An aspartate sits on a loop of the target, a MATH domain-containing protein from Agaricineae, and the starting nanobody gathered its CDR2 loop around it. Each variant below made one swap in the reference, the best design up to that point. All structures and binding outcomes here are predictions, with no measurements behind them.

Target sequence: MGFSIRNQSTVQDLEVMVSAYTKAGNDKWFLVPYDFNHGTSNWDRDGWELIAFRDPATHDRRGWYIDCKAYTVELTFYGFSQELGLVRK

Starting nanobody: QVQLVESGGGMVQPGGSLRLSCAASGFDIKYDRMSWVRRAPGKGPEWVSTITPWGSATDYADSVKGRFTISRDNAKNTLYLQMNSLKPEDTALYYCAKEEWSPNDPYGYWGQGTQVTVSS

In silico complex, binder last:
Amino acid sequence: MGFSIRNQSTVQDLEVMVSAYTKAGNDKWFLVPYDFNHGTSNWDRDGWELIAFRDPATHDRRGWYIDCKAYTVELTFYGFSQELGLVRK
Amino acid sequence: QVQLVESGGGMVQPGGSLRLSCAASGFDIKYDRMSWVRRAPGKGPEWVSTITPWGSATDYADSVKGRFTISRDNAKNTLYLQMNSLKPEDTALYYCAKEEWSPNDPYGYWGQGTQVTVSS
Repeated sequence: MGFSIRNQSTVQDLEVMVSAYTKAGNDKWFLVPYDFNHGTSNWDRDGWELIAFRDPATHDRRGWYIDCKAYTVELTFYGFSQELGLVRK
Repeated sequence: QVQLVESGGGMVQPGGSLRLSCAASGFDIKYDRMSWVRRAPGKGPEWVSTITPWGSATDYADSVKGRFTISRDNAKNTLYLQMNSLKPEDTALYYCAKEEWSPNDPYGYWGQGTQVTVSS
């Protein structure tokens, strides 16, 4: 179970931090691939996690608290002023 | 295979300038944060500078801020470091590095390095 993260915004250097409440992890900012074909941002988790996005150029940030306990959750970032896309599989 | 090849090092006097290049092959640098790391004689690795894939953000060690400029040309698959106002303490072997996307290997690949020597 976990998160799959996609970038559909105008932020080309988008970064993500995924909290480690349900698994061992790292609290640093990782790249979200802008070209989905070169790889995906995939995170193994077992429950509620804080998922924060950042633009390193403007310092804009926004986070969501999301549960993946029963599902693999597909997230799509559309921008800091948009709702986060969320599909549960 | 992933390969990073640094060049442009040499000997310069204090106050001089050098431009380092890093030619990448086996991957497209446009997907990666890229860094310069240096190792002075008898010392461990010291982070110098990092640039984001699209170049929207750069960062520098305090010891080089205002003197060094990192840049990239994704079309040429090449990373650069412009070094101005060089000091003897900048003497080191300079490596180009790419971060992996995984938290397990933040400096997954390094080149052989290019030597920079600053002395009178």

Residues are numbered sequentially along each chain, not by an antibody scheme.

## Variant 1: G55P

G55P put proline in place of CDR2's Gly55, which only grazed the target's Asp13. The short version: likely far worse binding. The variant could not be placed on the target with confidence. Proline restricts the backbone, and this turn may need a shape that glycine adopts easily.

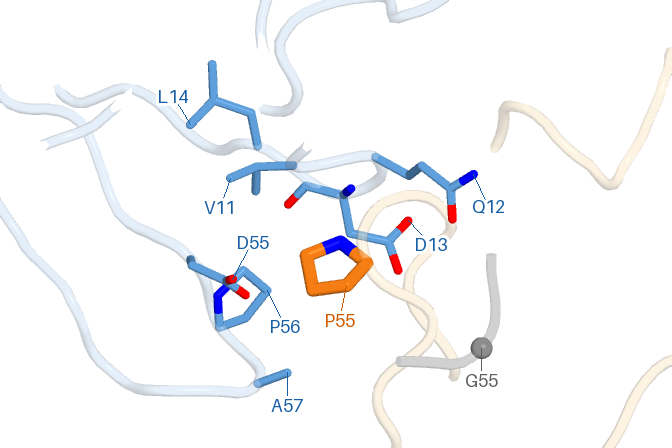
G55P laid onto the reference pose near target Gln12, Asp13 and Pro56, with the old side chain gray, the new one orange and target residues blue. Dashes in these pictures mark polar contacts in a single prediction; the discussion ignores those that don't recur across predictions.

## Variant 2: A57I

Ala57 in CDR2 rested against the target's Pro56, and A57I enlarged it. For predicted binding, the result was a large loss relative to the reference. No reliable complex emerged, perhaps because a side chain branching so near the backbone fitted poorly here.

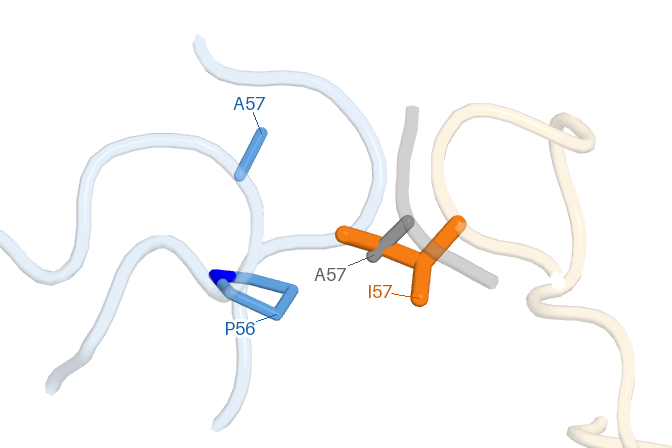
A57I beside target Pro56 and Ala57.

## Variant 3: R33L

R33L replaced CDR1's Arg33, which formed a salt bridge with target Glu15, hydrogen-bonded to the Trp29 backbone and lay against Leu31. Once the swap was introduced, the modelled interaction weakened sharply. It left no trustworthy pose. Leucine can make neither polar contact, which probably explains the drop.

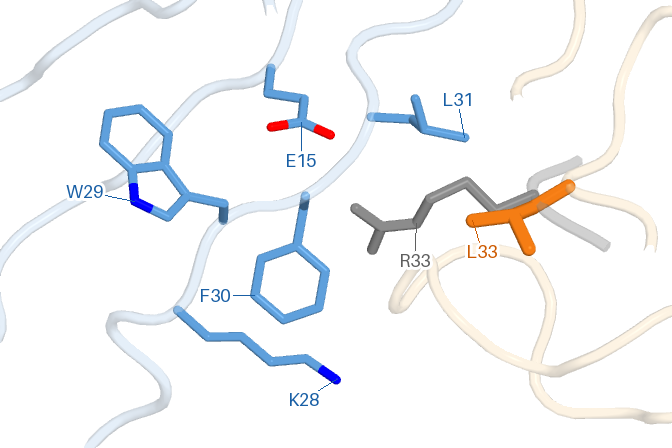
R33L with target Glu15, Trp29 and Leu31.

## Variant 4: P103S

In CDR3, P103S swapped a proline that leaned on the target's Phe30. In short, binding was likely unchanged, and the starting design remained the reference. Serine instead touched target Asn42 and hydrogen-bonded to its backbone, apparently an even trade.

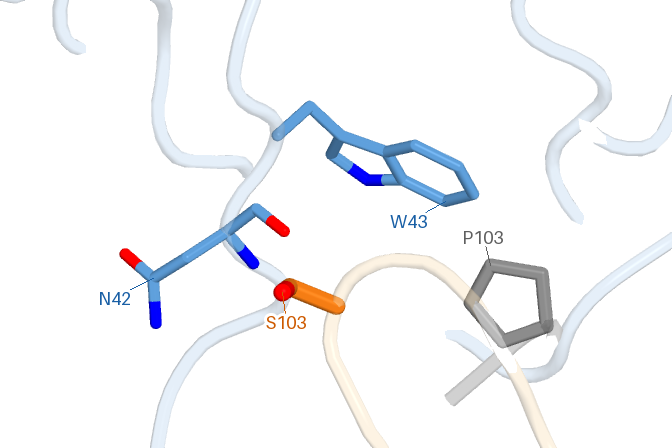
P103S near target Asn42 and Trp43, with the old binder laid onto the new pose.

## Variant 5: A57Y

A57Y placed an aromatic ring where the binder's Ala57 met target Pro56. Computed binding showed a loss against the reference. With no dependable pose to inspect, trouble accommodating the ring was only a possible cause.

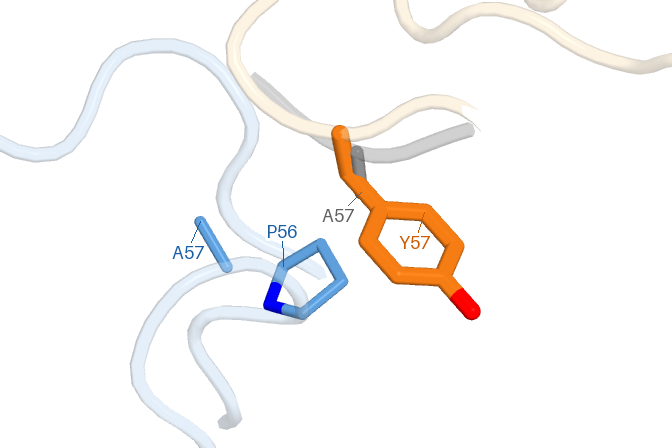
A57Y next to target Pro56 and Ala57.

## Variant 6: P103D

P103D exchanged the binder's Pro103, the neighbour of target Phe30, for aspartate. With this swap, the predicted interaction strengthened, and the variant became the reference.

Asp103 formed a salt bridge with target Arg45, hydrogen-bonded to the Asn26 backbone and nestled against Gly25, Phe30 and Trp43. Nearby, the binder's Trp101 and Ser102 gained hydrogen bonds to target Ser41 and Asn42, although some packing on target Tyr34 and His38 was lost. Since serine had brought no gain, the negative charge probably mattered.

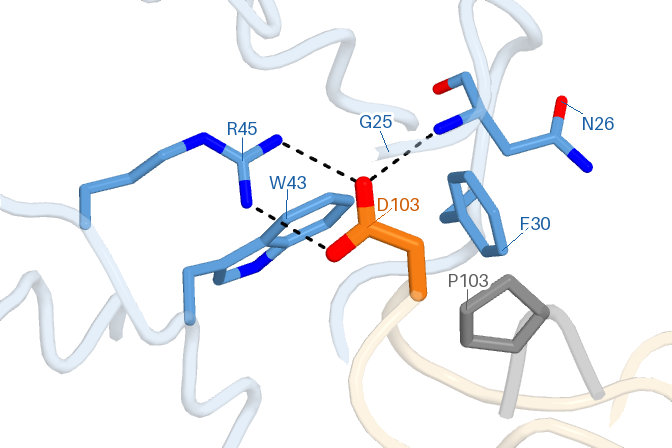
P103D among target Gly25, Asn26, Phe30, Trp43 and Arg45.

## Variant 7: A57Y with Asp103

A57Y again replaced the alanine touching target Pro56, now in a binder carrying Asp103. The short version: likely no change in binding, so alanine stayed. Tyrosine rested on the same proline. A better-anchored CDR3 may have let the binder tolerate a swap that had been costly before.

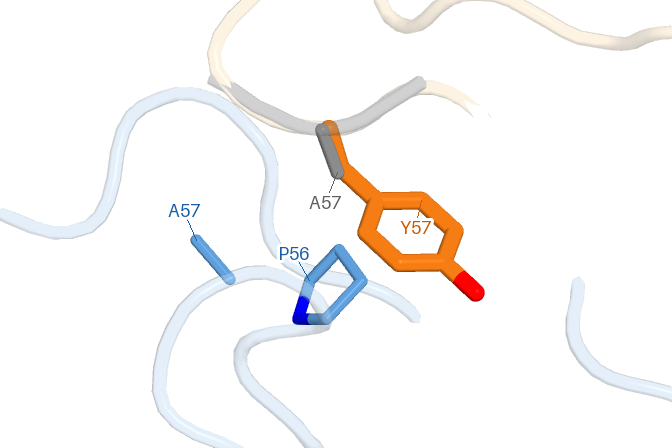
A57Y alongside target Pro56 and Ala57.

## Variant 8: T52R

T52R lengthened CDR2's Thr52, which sat against target Asp13 and hydrogen-bonded to it. The result for predicted binding was a loss relative to the reference. Both Arg52 and the binder's Arg33 formed salt bridges with Asp13, but Arg33 lost its hydrogen bond to the target's Trp29 backbone. The long side chain seemingly disturbed more than its charge repaid.

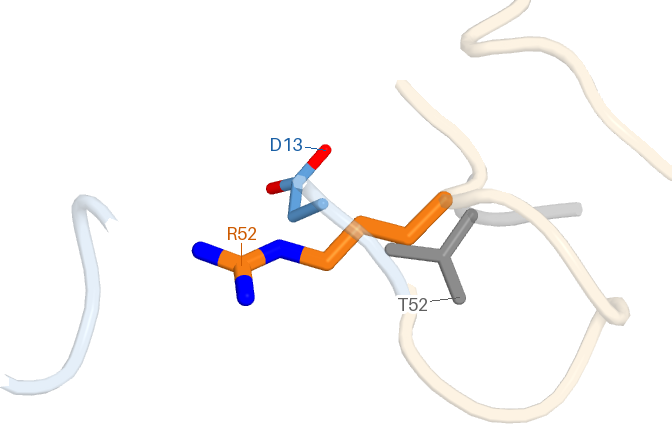
T52R at target Asp13, with the old binder laid onto the new pose.

## Variant 9: E100A

Glu100 in CDR3 had a salt bridge with target Lys28 and lay against Phe30. Once E100A trimmed it back, the modelled interaction strengthened, and the swap joined P103D in the reference.

Ala100 hardly reached Phe30, while the binder's Trp101 gained packing against target Ser41. The salt bridge may have been worth less than the cost of stripping water from glutamate, or the smaller residue may have let the loop settle.

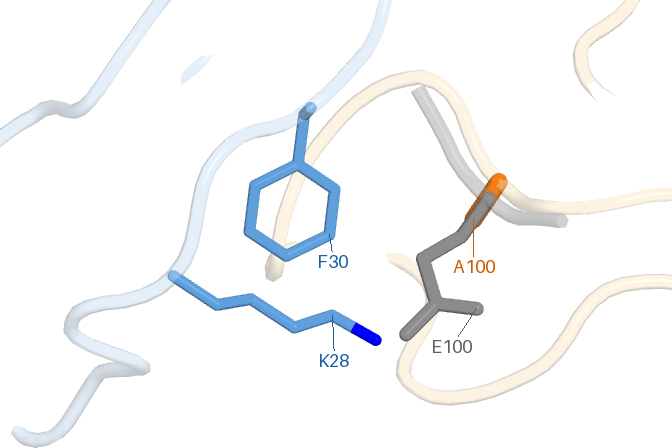
E100A beside target Lys28 and Phe30.

## Variant 10: W101S

W101S removed the CDR3 tryptophan that spread across target Leu31, Pro33, His38, Gly39 and Ser41. In brief, binding was predicted to be far worse. Serine only skimmed the surface, and the binder's Asp103 lost its packing against target Phe30. The broad ring apparently covered a patch that a small polar group could not.

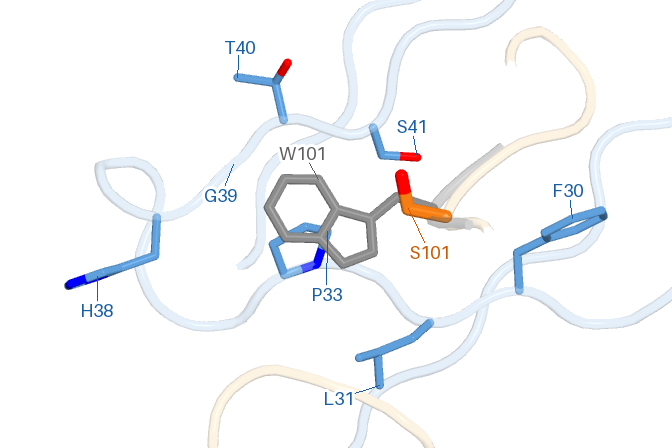
W101S with target Leu31, Pro33, His38, Gly39 and Ser41.

## Variant 11: W54T

W54T shrank CDR2's Trp54, which lay against target Gln12 and Asp13 and hydrogen-bonded to the latter through its own backbone. Computed binding showed a gain over the reference, and the swap was carried forward.

Thr54 kept those contacts and added a side-chain hydrogen bond to Asp13. The binder's Pro53 also came against that aspartate, while its Ser56 lost a backbone bond to it. A small hydroxyl donor probably suited the carboxylate better than a bulky ring did.

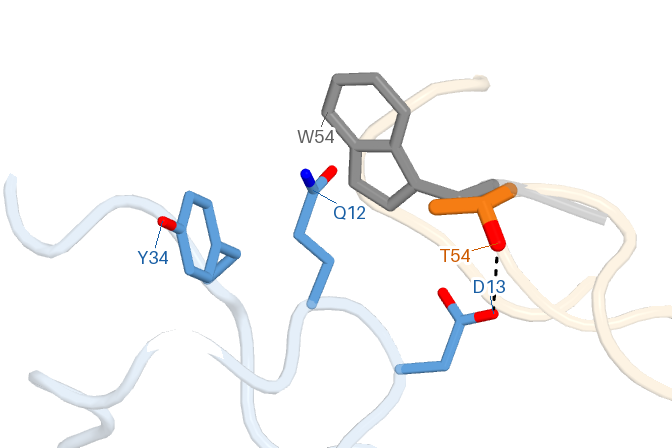
W54T near target Gln12, Asp13 and Tyr34.

## Variant 12: T52D

T52D put an acid in place of the binder's Thr52, a hydrogen-bond partner of target Asp13. With it in place, the predicted interaction weakened greatly. No convincing bound arrangement was found. The swap presumably removed a donor and set negative charges face to face.

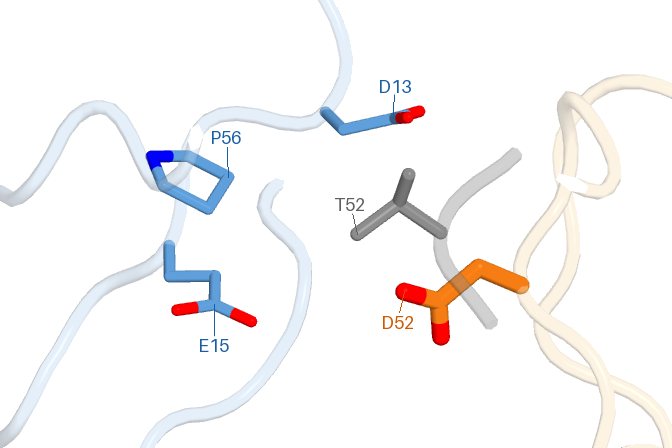
T52D with target Asp13, Glu15 and Pro56.

## Variant 13: S102E

S102E changed CDR3's Ser102, which hydrogen-bonded to the target's Asn42 backbone and touched Trp43. The short version: likely worse binding. Glutamate kept those contacts and added a hydrogen bond to target Thr40, but the binder's Trp101 lost its hold on target His38 and Ser41. Unsettling that neighbour probably outweighed the new bond.

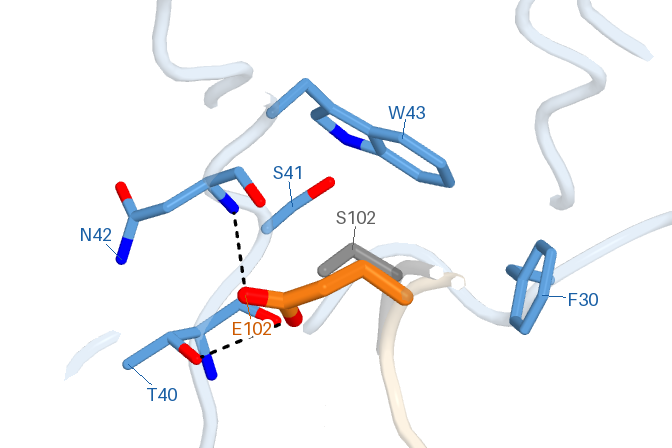
S102E among target Thr40, Ser41, Asn42 and Trp43.

## Variant 14: Y31R

Tyr31 in CDR1 rested on target Asp35 and His38, and Y31R made it a positively charged arginine. Predicted binding came out at parity with the reference, which kept tyrosine. Arg31 made a salt bridge with Asp35 and a hydrogen bond to His38, while the binder's Trp101 lost packing against target Ser41. These changes may have cancelled, or the new bonds may have been worth little.

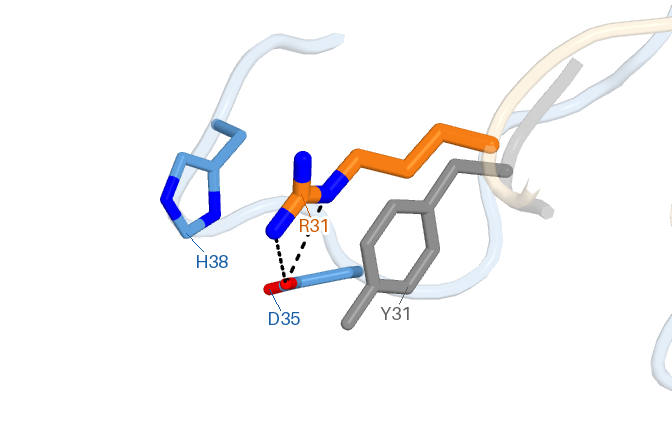
Y31R beside target Asp35 and His38.

## Variant 15: W101E

W101E replaced the binder's ring over target Leu31, Pro33, His38, Gly39 and Ser41, at a position whose backbone also bonded to Ser41. Once glutamate was introduced, the modelled interaction weakened. Glu101 made only glancing contacts, again suggesting that the patch needs a broad side chain. The contacts did not explain why the loss was milder than with serine.

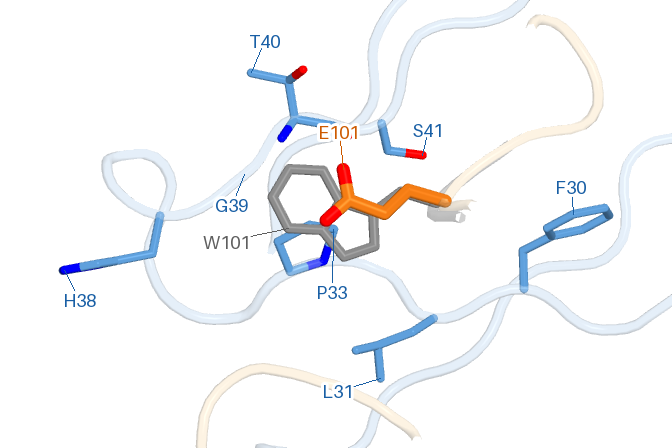
W101E with target Leu31, Pro33, His38, Gly39 and Ser41.

## Variant 16: Y31F

Y31F removed the hydroxyl from the binder's Tyr31, which lay against target Asp35 and His38. Put briefly, no change in binding was predicted, and the reference stood. Phe31 touched His38 alone, so the hydroxyl and the Asp35 contact appeared dispensable.

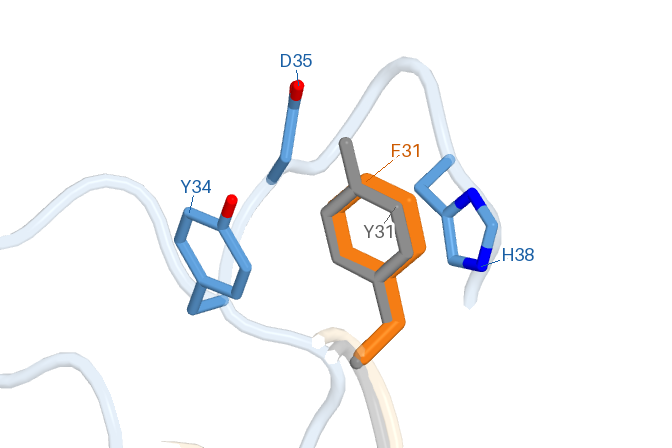
Y31F near target Tyr34, Asp35 and His38.

## Variant 17: T54I

The binder's Thr54 touched target Gln12 and bonded to Asp13 through both backbone and hydroxyl; T54I made it nonpolar. The result for computed binding was a loss relative to the reference.

Isoleucine kept the packing and backbone bond but lacked the side-chain bond. Elsewhere in the binder, Ser56 regained its backbone bond to Asp13, and Trp101 lost its own to target Ser41. Together with W54T, this pointed to the hydroxyl as threonine's likely advantage.

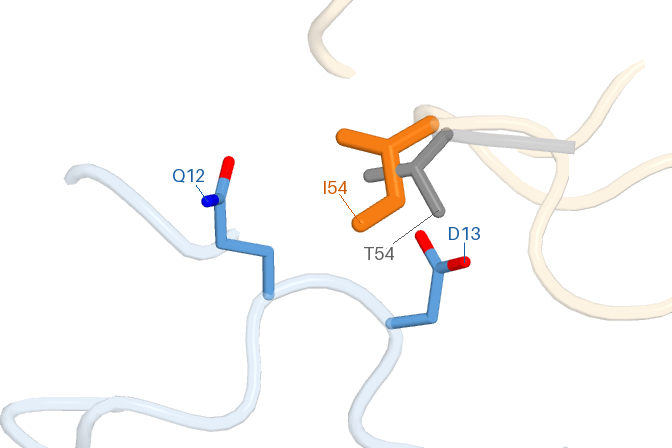
T54I beside target Gln12 and Asp13.

## Variant 18: R33M

R33M took the charge from the binder's Arg33, which paired with target Glu15 and bonded to the Trp29 backbone, but also sat near the target's like-charged Arg54. With methionine there, the predicted interaction weakened.

Met33 lay against target Glu15 and Leu31, and the binder's Glu99 gained a salt bridge with target Lys28. Neither that nor any relief of repulsion seemed to make up for arginine's polar contacts.

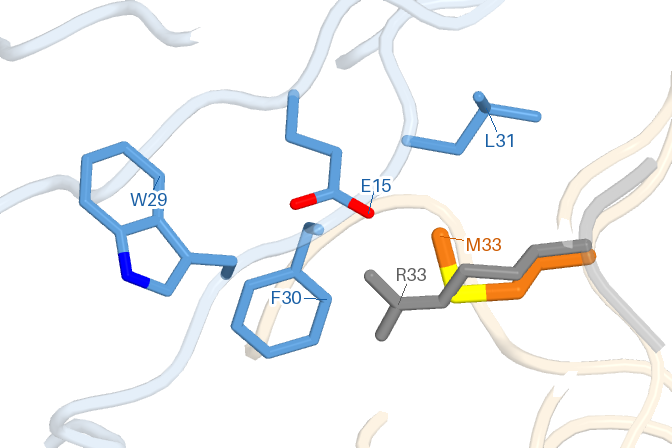
R33M with target Glu15, Trp29 and Leu31.

## Variant 19: Y31H

Y31H put a smaller, polar ring where the binder's Tyr31 met target Asp35 and His38. The short version: likely no change in binding, and tyrosine stayed. His31 kept only the His38 contact, which every residue tried here shared and which may be all this position needs.

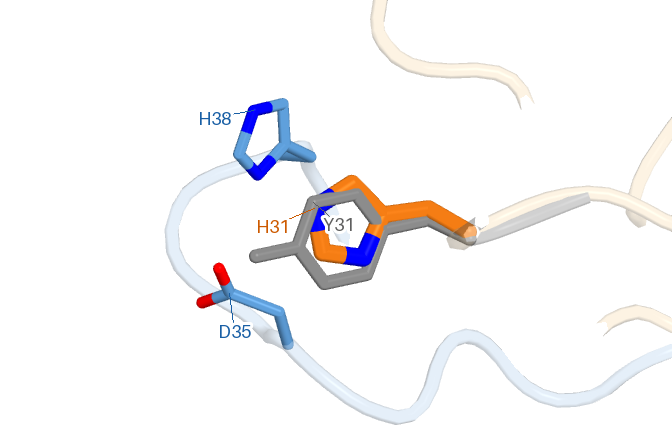
Y31H next to target Asp35 and His38.

## The best design and what the target wants

The best design of the series carried P103D, E100A and W54T. Its predicted binding was far better than that of the start, although confidence in the modelled interface was only moderate.

Final nanobody: QVQLVESGGGMVQPGGSLRLSCAASGFDIKYDRMSWVRRAPGKGPEWVSTITPTGSATDYADSVKGRFTISRDNAKNTLYLQMNSLKPEDTALYYCAKEAWSDNDPYGYWGQGTQVTVSS

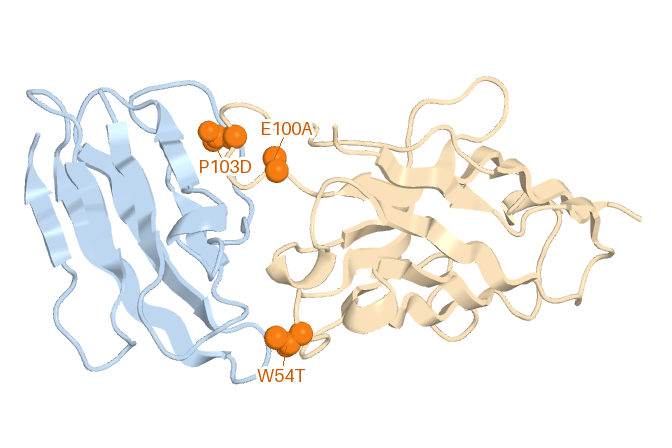
The whole final complex, with the target pale blue, the binder pale orange and the side chains changed by W54T, E100A and P103D as orange spheres.

The predictions favored small hydroxyl-bearing side chains around the target's Asp13, supplied by the binder's Thr52, Thr54 and Ser56. They favored arginine at binder position 33 to engage target Glu15 and the Trp29 backbone. In CDR3, they preferred a broad tryptophan at 101 over target Leu31, Pro33 and His38, small neighbours at 100 and 102, and an aspartate at 103 facing target Arg45.

Binder position 31 accepted every replacement tried, while alanine was the safest choice at 57. The swaps to avoid, by these predictions, were either charge at 52, a nonpolar side chain at 33 or 54, proline at 55, loss of the ring at 101 and glutamate on either side of it. A new salt bridge alone did not ensure a predicted gain, especially when neighbouring contacts were lost in making it.